# Side-chain replacements in a minibinder against the repressor YvoA

Target, the HTH-type transcriptional repressor YvoA from Eubacteriales: MSSNSLYMEIYLDILSNIKKGVYSENSPIASERELCSLYHVSRSTIRQAMLLLYENGYVYKVQGRGTYVKPSIFEQSLYKFYSFTDELKKNNMDICNSIISYNIINLDTNLSSILNRPKDELFHKIVRLRTVENSPLMIESTYLPKNRFFKIEETLLENGSLYAYLKSTYSLNVDRASETFKPILPKSWQAELLNISTKTPCTLLERFSYEEDELIEYTSSIVRGDKYVFKVNLSN

Starting design, an 81-residue minibinder: SDKPLPFARSTFFLDEDGNPFALVVVGTEESYEIFVIELTPDPIVIRFSIDGLNVRVDVEFDPDTFIAKVDYYLSYDDDDN

Structure prediction before any mutation:
């Protein structure tokens, strides 16, 4: 039978309260004195728990004002060596990727214009719903040229990082990218999948990625404006 | 060779007063920098190097359309000339 040390139990309880929103982002945590009273433990025990929260990136200190909840960082991309999953584990958040559809398509007139590519060119089109902590966050539509990525195994879409697969199998090396953000309202089907009203403001994120001036990825994402918060502590 | 994979991502958010910001995370898979940039009509160019990776980030914002654009240029130094 294993047991946790007392400071570890307190650390986990405070962390649970951060995850539940009892302690909101950029808001103070109870003082060490208050925590000693609440948990009926020594100041040394509270300091150990708080140090672990600080070392694991969940809190930051403001001299003379106390300890505050650090904003979480969300990584949206599948194109990095360290995956979105690693960022969530670091921030202690669960993310889920649901594949809505996977198709090989010809570009229509609109996509051909957006991508500056011929209408007869084939692309993999992957539509995913991303959820964080069981809450829908974004719908991501990714377009990958088939002439660069000849085959994408469907099981890899379900079981692993697409970007890691593309790097390992096709030697992907992005050297230029462009991202554009603009406000939109969701279409009915997007609102339904995101569990929001069609009047809820969202952000349209579009990303173009290149290898030596060749387009290798276009991603169009709709992100909830009321839920997706990318907050970062910039103090070292 | 064994150079770390470049990484560049950004997101857009509003503060409590409705002021627009871009958060930019850029560098390599092993080491990166984070910038929080208030978006104004004045364009912003950020240049730096990290672990041999040369980074340029161009940030533009149009307050009339409320559109932000972030462009990344990522390259390692060449071998000697």
């Amino acid at each position: 039978m294993s047991s946790n040390s007392l400071y570890m139990e307190i650390y986990l309880d405070i962390l649970s309260n951060i995850k539940k929103g009892v302690y909101s982002e950029n808001s103070p945590i109870a003082s060490e004195r208050e925590l000693c009273s609440l948990y009926h433990v020594s100041r040394s025990t509270i300091r150990q728990a708080m140090l672990l929260l600080y070392e694991n990136g969940y809190v930051y200190k403001v001299q003379g004002r106390g300890t505050y909840v650090k904003p979480s960082i969300f990584e949206q991309s599948l194109y990095k060596f360290y995956s979105f999953t690693d960022e969530l584990k670091k921030n202690n958040m669960d993310i889920c990727n649901s594949i809505i559809s996977y198709n090989i398509i010809n570009l229509d007139t609109n996509l051909s214009s957006i991508l500056n590519r011929p209408k007869d060119e084939l692309f993999h089109k992957i539509v995913r719903l991303r959820t964080v902590e069981n809450s829908p966050l974004m719908i991501e539509s990714t377009y990958l040229p088939k002439n660069r990525f000849f085959k994408i195994e469907e099981t890899l879409l379900e079981n692993g990082s697409l970007y890691a697969y593309l790097k390992s199998t096709y030697s992907l090396n992005v050297d230029r990218a462009s991202e554009t953000f603009k406000p939109i309202l969701p279409k009915s089907w997007q609102a339904e999948l995101l569990n929001i009203s069609t009047k809820t403001p969202c952000t349209l994120l579009e990303r173009f990625s290149y290898e030596e001036d060749e387009l290798i990825e276009y991603t169009s994402s709709i992100v909830r404006g009321d839920k997706y918060v990318f907050k970062v502590n910039l103090s070292n | 060779s064994d150079k770390p994979l470049p990484f560049a991502r950004s997101t857009f958010f509003l503060d409590e007063d409705g002021n627009p910001f871009a958060l930019v995370v850029v560098g390599t898979e092993e080491s990166y920098e984070i910038f929080v940039i208030e978006l104004t009509p004045d364009p912003i160019v950020i240049r730096f190097s990290i672990d041999g990776l040369n980074v340029r980030v161009d940030v533009e914002f149009d307050p009339d359309t409320f559109i932000a654009k972030v462009d990344y240029y990522l390259s390692y130094d060449d071998d000697d000339n």

The site centres on a target strand running from Asp175 to Pro183. The binder's sixth strand pairs with it through backbone hydrogen bonds, while its first strand reaches target Glu179, Phe181 and Arg207. Nearby, binder Leu5 rests against Tyr163 and Lys167 of a target helix.

All structures and binding effects are predictions from computer-built interfaces, not measurements. Each variant is made from and compared with the reference, the best design up to that point.

## 1. F12V

F12V, in the binder's first strand, leaves the modelled interaction about the same. Valine touches target Phe181 as phenylalanine does, suggesting that a smaller hydrophobic group suffices. The binder moves, and its Ser10 loses a hydrogen bond to target Glu179. The reference keeps Phe12.

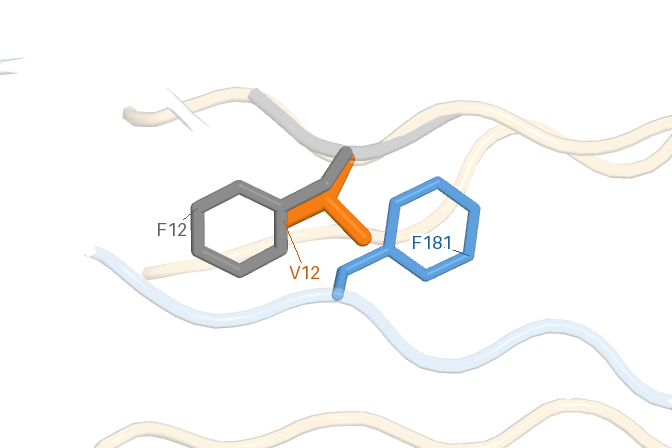
F12V beside target Phe181, with the old binder overlaid on the new pose; the old side chain is gray, the new one orange and target residues blue. Throughout, dashed lines are the polar contacts of just the one model drawn; the text goes by what most predictions agree on, which may be fewer bonds.

## 2. Y73Q

With Y73Q in the sixth strand, the modelled interaction gets weaker. Binder Tyr73 lies against target Arg176, and an aromatic ring suits arginine's flat, charged end. Losing that ring may be the cost, but the variant cannot be placed reliably, so glutamine's contacts are unknown. Tyr73 stays.

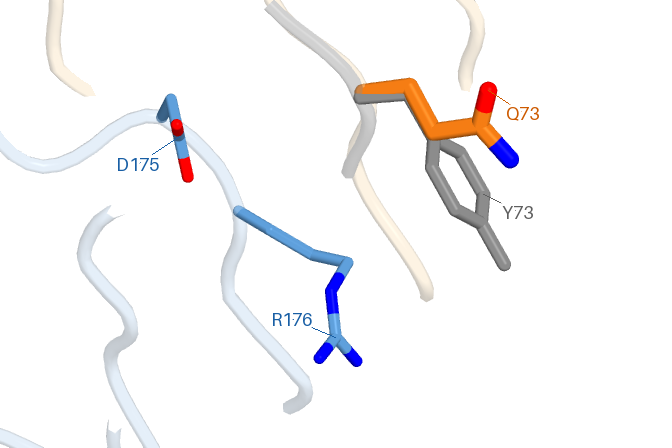
Y73Q near target Asp175 and Arg176, with the variant overlaid on the earlier pose.

## 3. E29D

The loop replacement E29D strengthens the modelled interaction. Neither acidic side chain holds a steady contact with the target. The binder settles differently, but the contacts do not explain the gain. This variant becomes the reference.

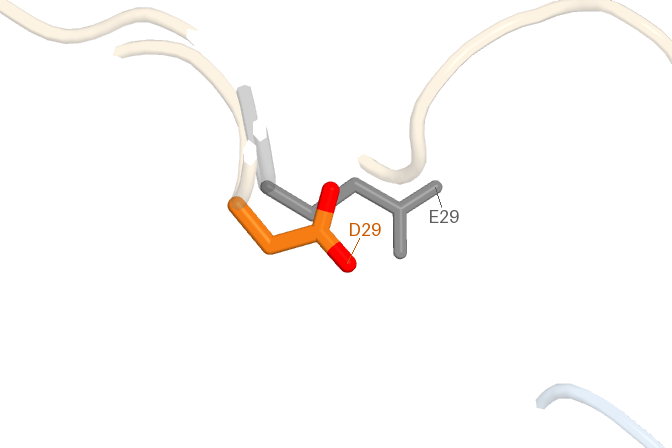
E29D, with the old binder overlaid on the new pose and no target residue near enough to draw.

## 4. F35M

F35M, in the third strand, makes the modelled interaction much weaker. Neither residue engages the target consistently, and the repositioned binder even adds contacts from Leu5 to target Leu172 and Asn173. The ring may support the binder's own fold, though the contacts cannot show this. Phe35 is retained.

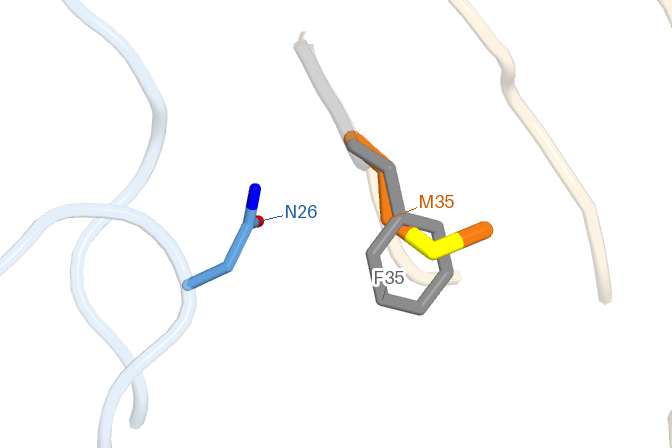
F35M near target Asn26, with the old binder overlaid on the new pose.

## 5. I50W

The modelled interaction weakens sharply with I50W in the fourth strand. Binder Ile50 has no lasting target contact, and the variant's placement is uncertain. Tryptophan's bulk could disturb packing within the binder, but this is conjecture. The replacement is dropped.

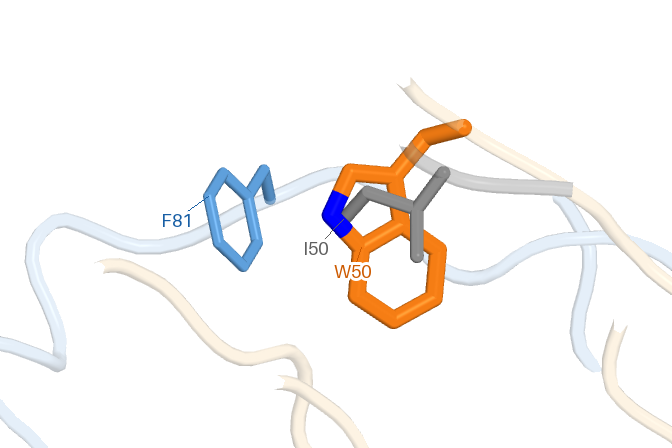
I50W near target Phe81, with the variant overlaid on the earlier pose.

## 6. V70L

V70L, in the sixth strand, gives a far weaker modelled interaction. Leucine keeps valine's backbone hydrogen bond to target Glu179 and also reaches Phe181. As the binder moves, its Lys3, Leu5 and Phe12 gain contacts with target Lys167, Leu172 and Thr203, respectively.

Added contacts thus need not help. Valine's branching near the backbone favors strands, and the longer leucine may fit this paired edge less well. Val70 remains.

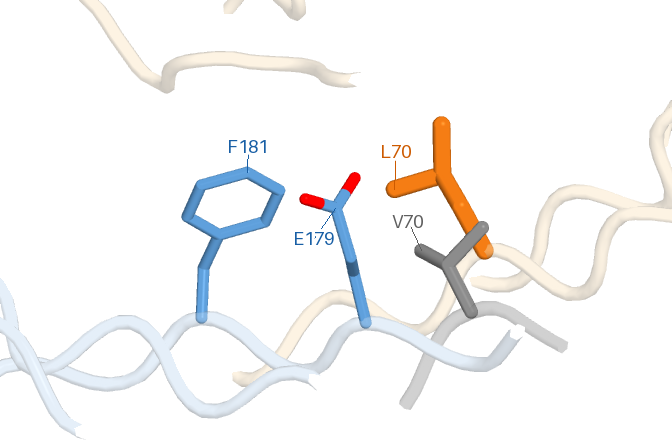
V70L with target Glu179 and Phe181.

## 7. E33D, E38H and Y73R

Together, E33D, E38H and Y73R weaken the modelled interaction greatly. Third-strand positions 33 and 38 have no steady target contact before or after. Binder Arg73 exchanges tyrosine's contact with target Arg176 for a like charge beside it. Repulsion is plausible, and Y73Q also points to the ring's value, but the effects cannot be separated. None is kept.

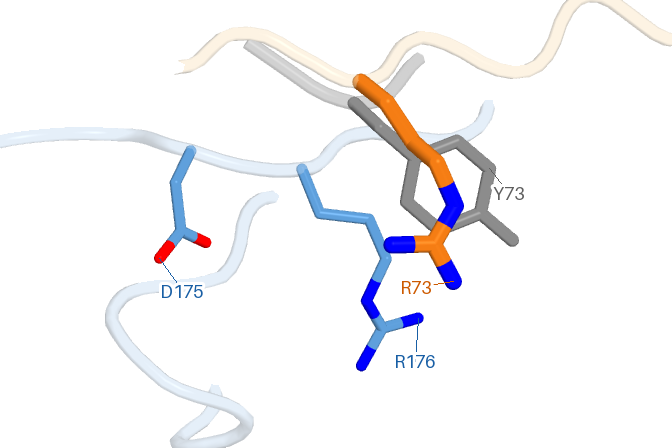
Y73R with target Asp175 and Arg176.

## 8. T11A

With T11A in the first strand, the modelled interaction gets stronger. In the reference, binder Thr11 leans on target Tyr228, whereas alanine only grazes Phe181 in an altered pose. A smaller side chain without a hydroxyl may settle more easily near these aromatic residues. Ala11 enters the reference.

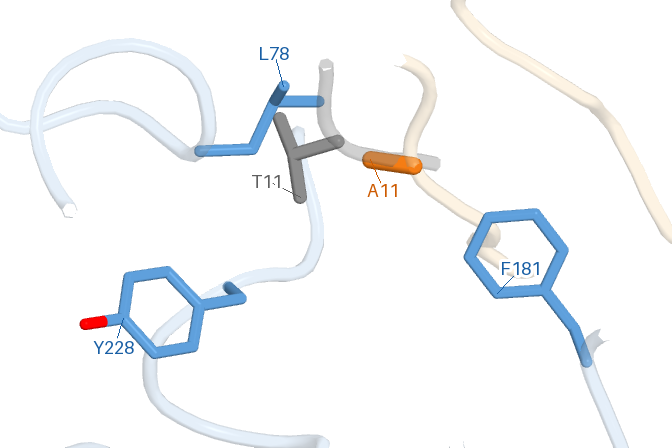
T11A with target Leu78, Phe181 and Tyr228.

## 9. A8G, L74F and D77P

Combining A8G, L74F and D77P makes the modelled interaction stronger. Binder Gly8 preserves the first strand's backbone hydrogen bond to target Arg207, and loop position 77 has no steady target contact either way. In the sixth strand, binder Phe74 keeps leucine's backbone bond and packing with target Asp175 and extends to Val174. Binder Leu5 also trades target Tyr163 for Asn173.

The ring's wider hydrophobic coverage may help, although no single replacement can be credited. All three are carried forward.

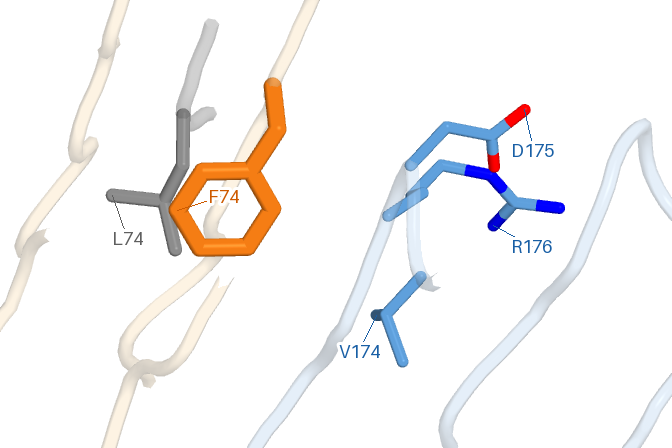
L74F with target Val174, Asp175 and Arg176.

## 10. L5V, E16P and F66L

A much weaker modelled interaction follows L5V, E16P and F66L. Binder Leu5 spans target Lys167, Leu172 and Asn173, but the shorter valine reaches only Lys167. Leu66 keeps the sixth strand's contact with target Pro183, and loop position 16 has no steady partner in either form.

In the changed pose, binder Pro6 gains a backbone hydrogen bond to target Tyr163. Binder Phe74 leaves Val174, and a salt bridge the reference has between binder Glu38 and target Arg65 is lost. Reduced hydrophobic coverage may contribute, as may proline's backbone constraint. The set is discarded.

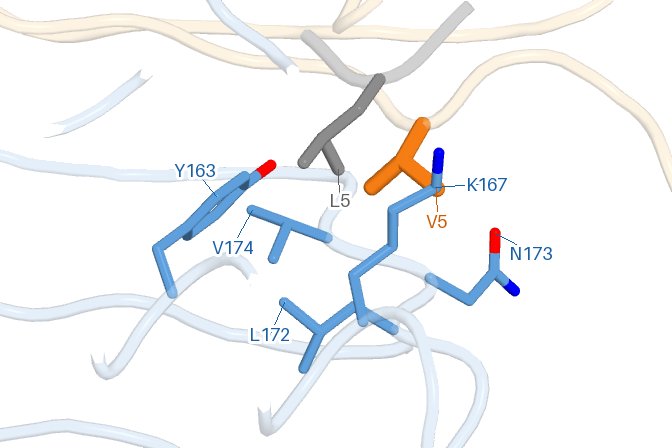
L5V with target Tyr163, Lys167, Leu172, Asn173 and Val174.

## 11. D29V

D29V has little effect on the modelled interaction. In the current reference, binder Asp29 forms a salt bridge with target Lys167, while valine finds no steady partner. The binder moves, losing the Glu38 bridge and bringing its Phe21 against target Leu234. Either these bridges add little or the new contact compensates. Asp29 stays.

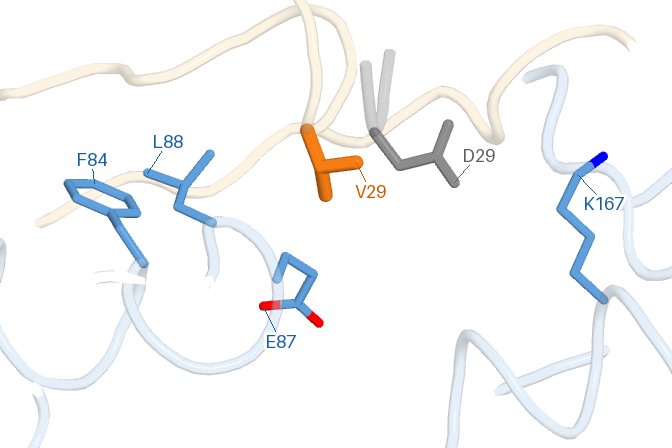
D29V with target Phe84, Glu87, Leu88 and Lys167.

## 12. K69E

The sixth-strand charge reversal K69E weakens the modelled interaction. Binder Lys69 only brushes target Ser178, Glu179 and Thr180, whereas glutamate hydrogen-bonds to Ser178 and rests on Thr180. The altered pose brings binder Val25 to target Leu78 but breaks the Glu38 bridge. Negative charge near target Glu179 may outweigh the new contacts. Lys69 is retained.

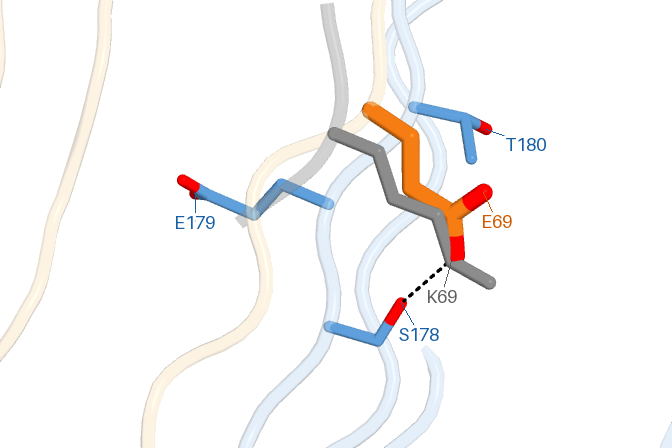
K69E with target Ser178, Glu179 and Thr180.

## 13. D71N

The modelled interaction is essentially unchanged by D71N, also in the sixth strand. Despite some movement of the binder, asparagine hydrogen-bonds to target Ser178 as aspartate does. The position appears to need no charge for this bond. The reference keeps Asp71.

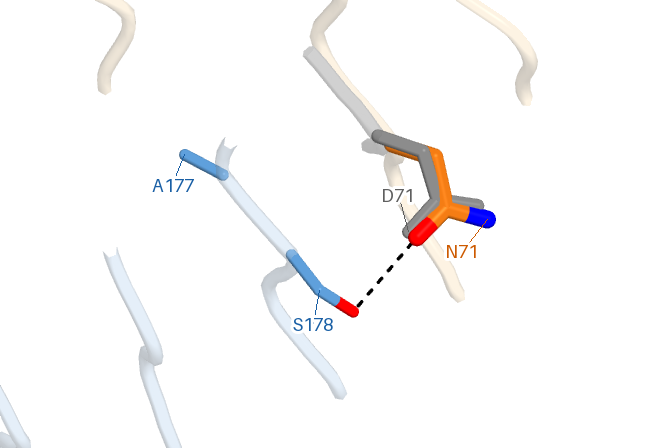
D71N with target Ala177 and Ser178.

## 14. I34M

With I34M in the third strand, the modelled interaction holds roughly level. Binder Ile34 only skims target Tyr82, and methionine makes no steady contact, so little seems to be at stake. The pose changes and the Glu38 bridge again disappears without evident cost. The replacement is not adopted.

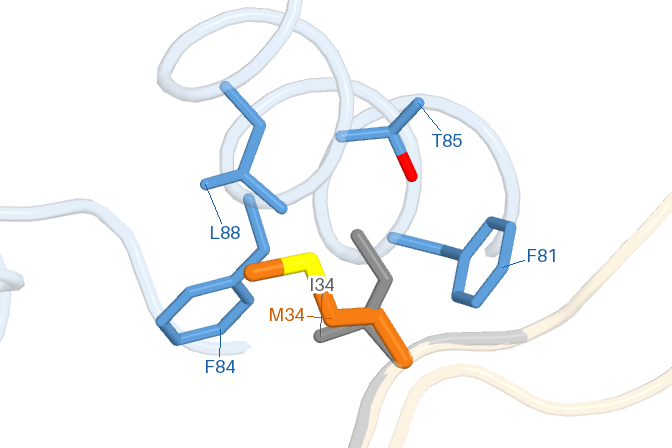
I34M near target Phe81, Phe84, Thr85 and Leu88, with the old binder overlaid on the new pose.

## 15. L23K

L23K, in the second strand, leaves the modelled interaction far weaker. Binder Leu23 sits against target Phe74 and Leu78, while lysine instead forms a salt bridge with target Glu87. In the new pose, binder Leu5 regains target Tyr163, but the Glu38 bridge and binder Phe74's contact with Val174 are lost. A charge pair probably cannot repay the loss of this hydrophobic packing. Leu23 remains.

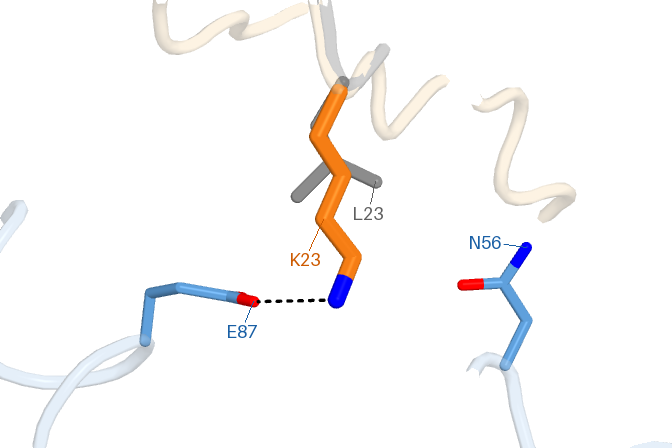
L23K near target Asn56 and Glu87, with the old binder overlaid on the new pose.

## 16. S10A

S10A, in the first strand, makes no clear difference to the modelled interaction. Alanine loses serine's side-chain hydrogen bond to target Glu179 but keeps the backbone bond and the contact with Phe181. The binder also moves and loses the Glu38 bridge. The hydroxyl appears dispensable, though the reference retains Ser10.

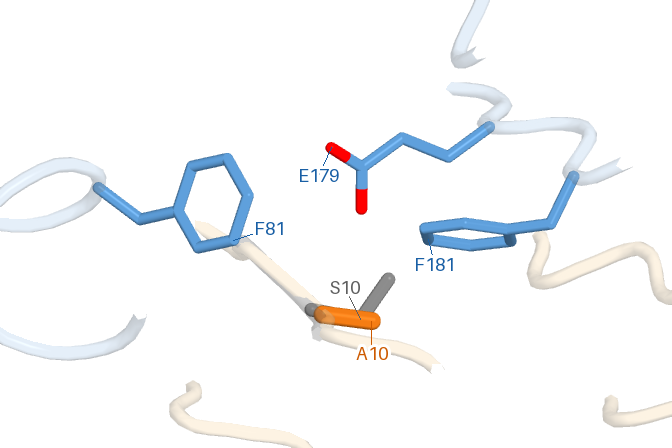
S10A with target Phe81, Glu179 and Phe181.

## 17. R9E, F12L and E38W

Under R9E, F12L and E38W, the modelled interaction becomes much weaker. First-strand Arg9 lies against target Arg207 despite their like charges, yet glutamate makes only glancing contact with Arg207 and Glu179. Binder Leu12 still meets target Phe181, and Trp38 gives up the Arg65 bridge without finding a steady partner. As the binder moves, its Phe21 reaches target Phe230 and its Phe74 leaves Val174.

Earlier variants tolerate a smaller residue 12 and loss of the bridge, which casts suspicion on R9E or tryptophan's bulk without isolating either. None is carried forward.

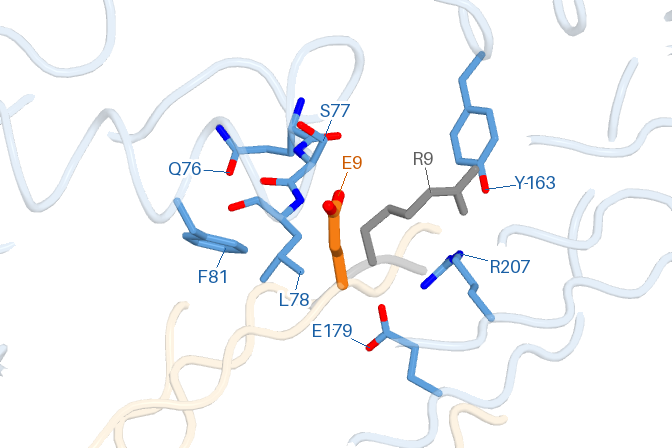
R9E with surrounding target residues, including Tyr163, Glu179 and Arg207.

## The final design

The best design overall is variant 9, which carries A8G, T11A, E29D, L74F and D77P. Its modelled interaction is far stronger than that of the starting design, and its interface is predicted with confidence.

Final sequence: SDKPLPFGRSAFFLDEDGNPFALVVVGTDESYEIFVIELTPDPIVIRFSIDGLNVRVDVEFDPDTFIAKVDYYFSYPDDDN

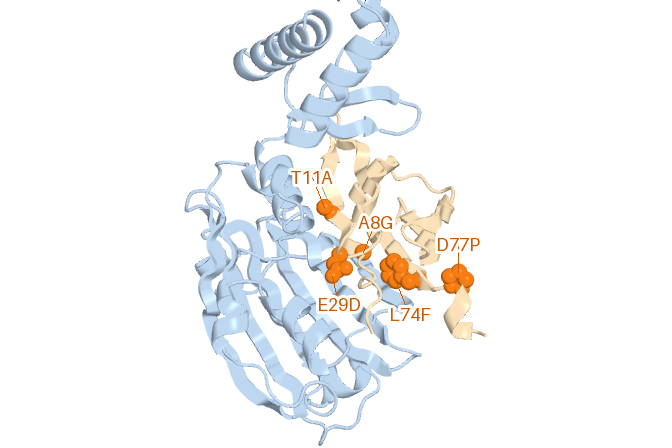
The whole final complex, with the target pale blue, the binder pale orange and side chains that differ from the start as orange spheres.

## What the predictions favor against YvoA

The predicted interface rests on strand pairing, with binder residues 68, 70, 72 and 74 bonding through the backbone to target Phe181, Glu179, Ala177 and Asp175. Along this edge the predictions favor valine over leucine at binder position 70, lysine over glutamate at 69, and tyrosine at 73 against target Arg176. Position 71 accepts aspartate or asparagine opposite target Ser178.

In the binder's first strand, small residues suit positions 10 and 11, and either phenylalanine or valine serves at 12 beside target Phe181. Binder position 23 favors a hydrophobic side chain against target Phe74 and Leu78. Binder Leu5, Arg9 and Phe74 also look worth keeping, though they are tested only in combinations.

The predictions disfavor trading hydrophobic packing for a salt bridge and, more tentatively, placing like charges at binder positions 69 and 73 beside target Glu179 and Arg176. They also caution against methionine at binder position 35 and tryptophan at 50, even though the original residues have no steady target contact. The outlying salt bridges to target Arg65 and Lys167 appear optional.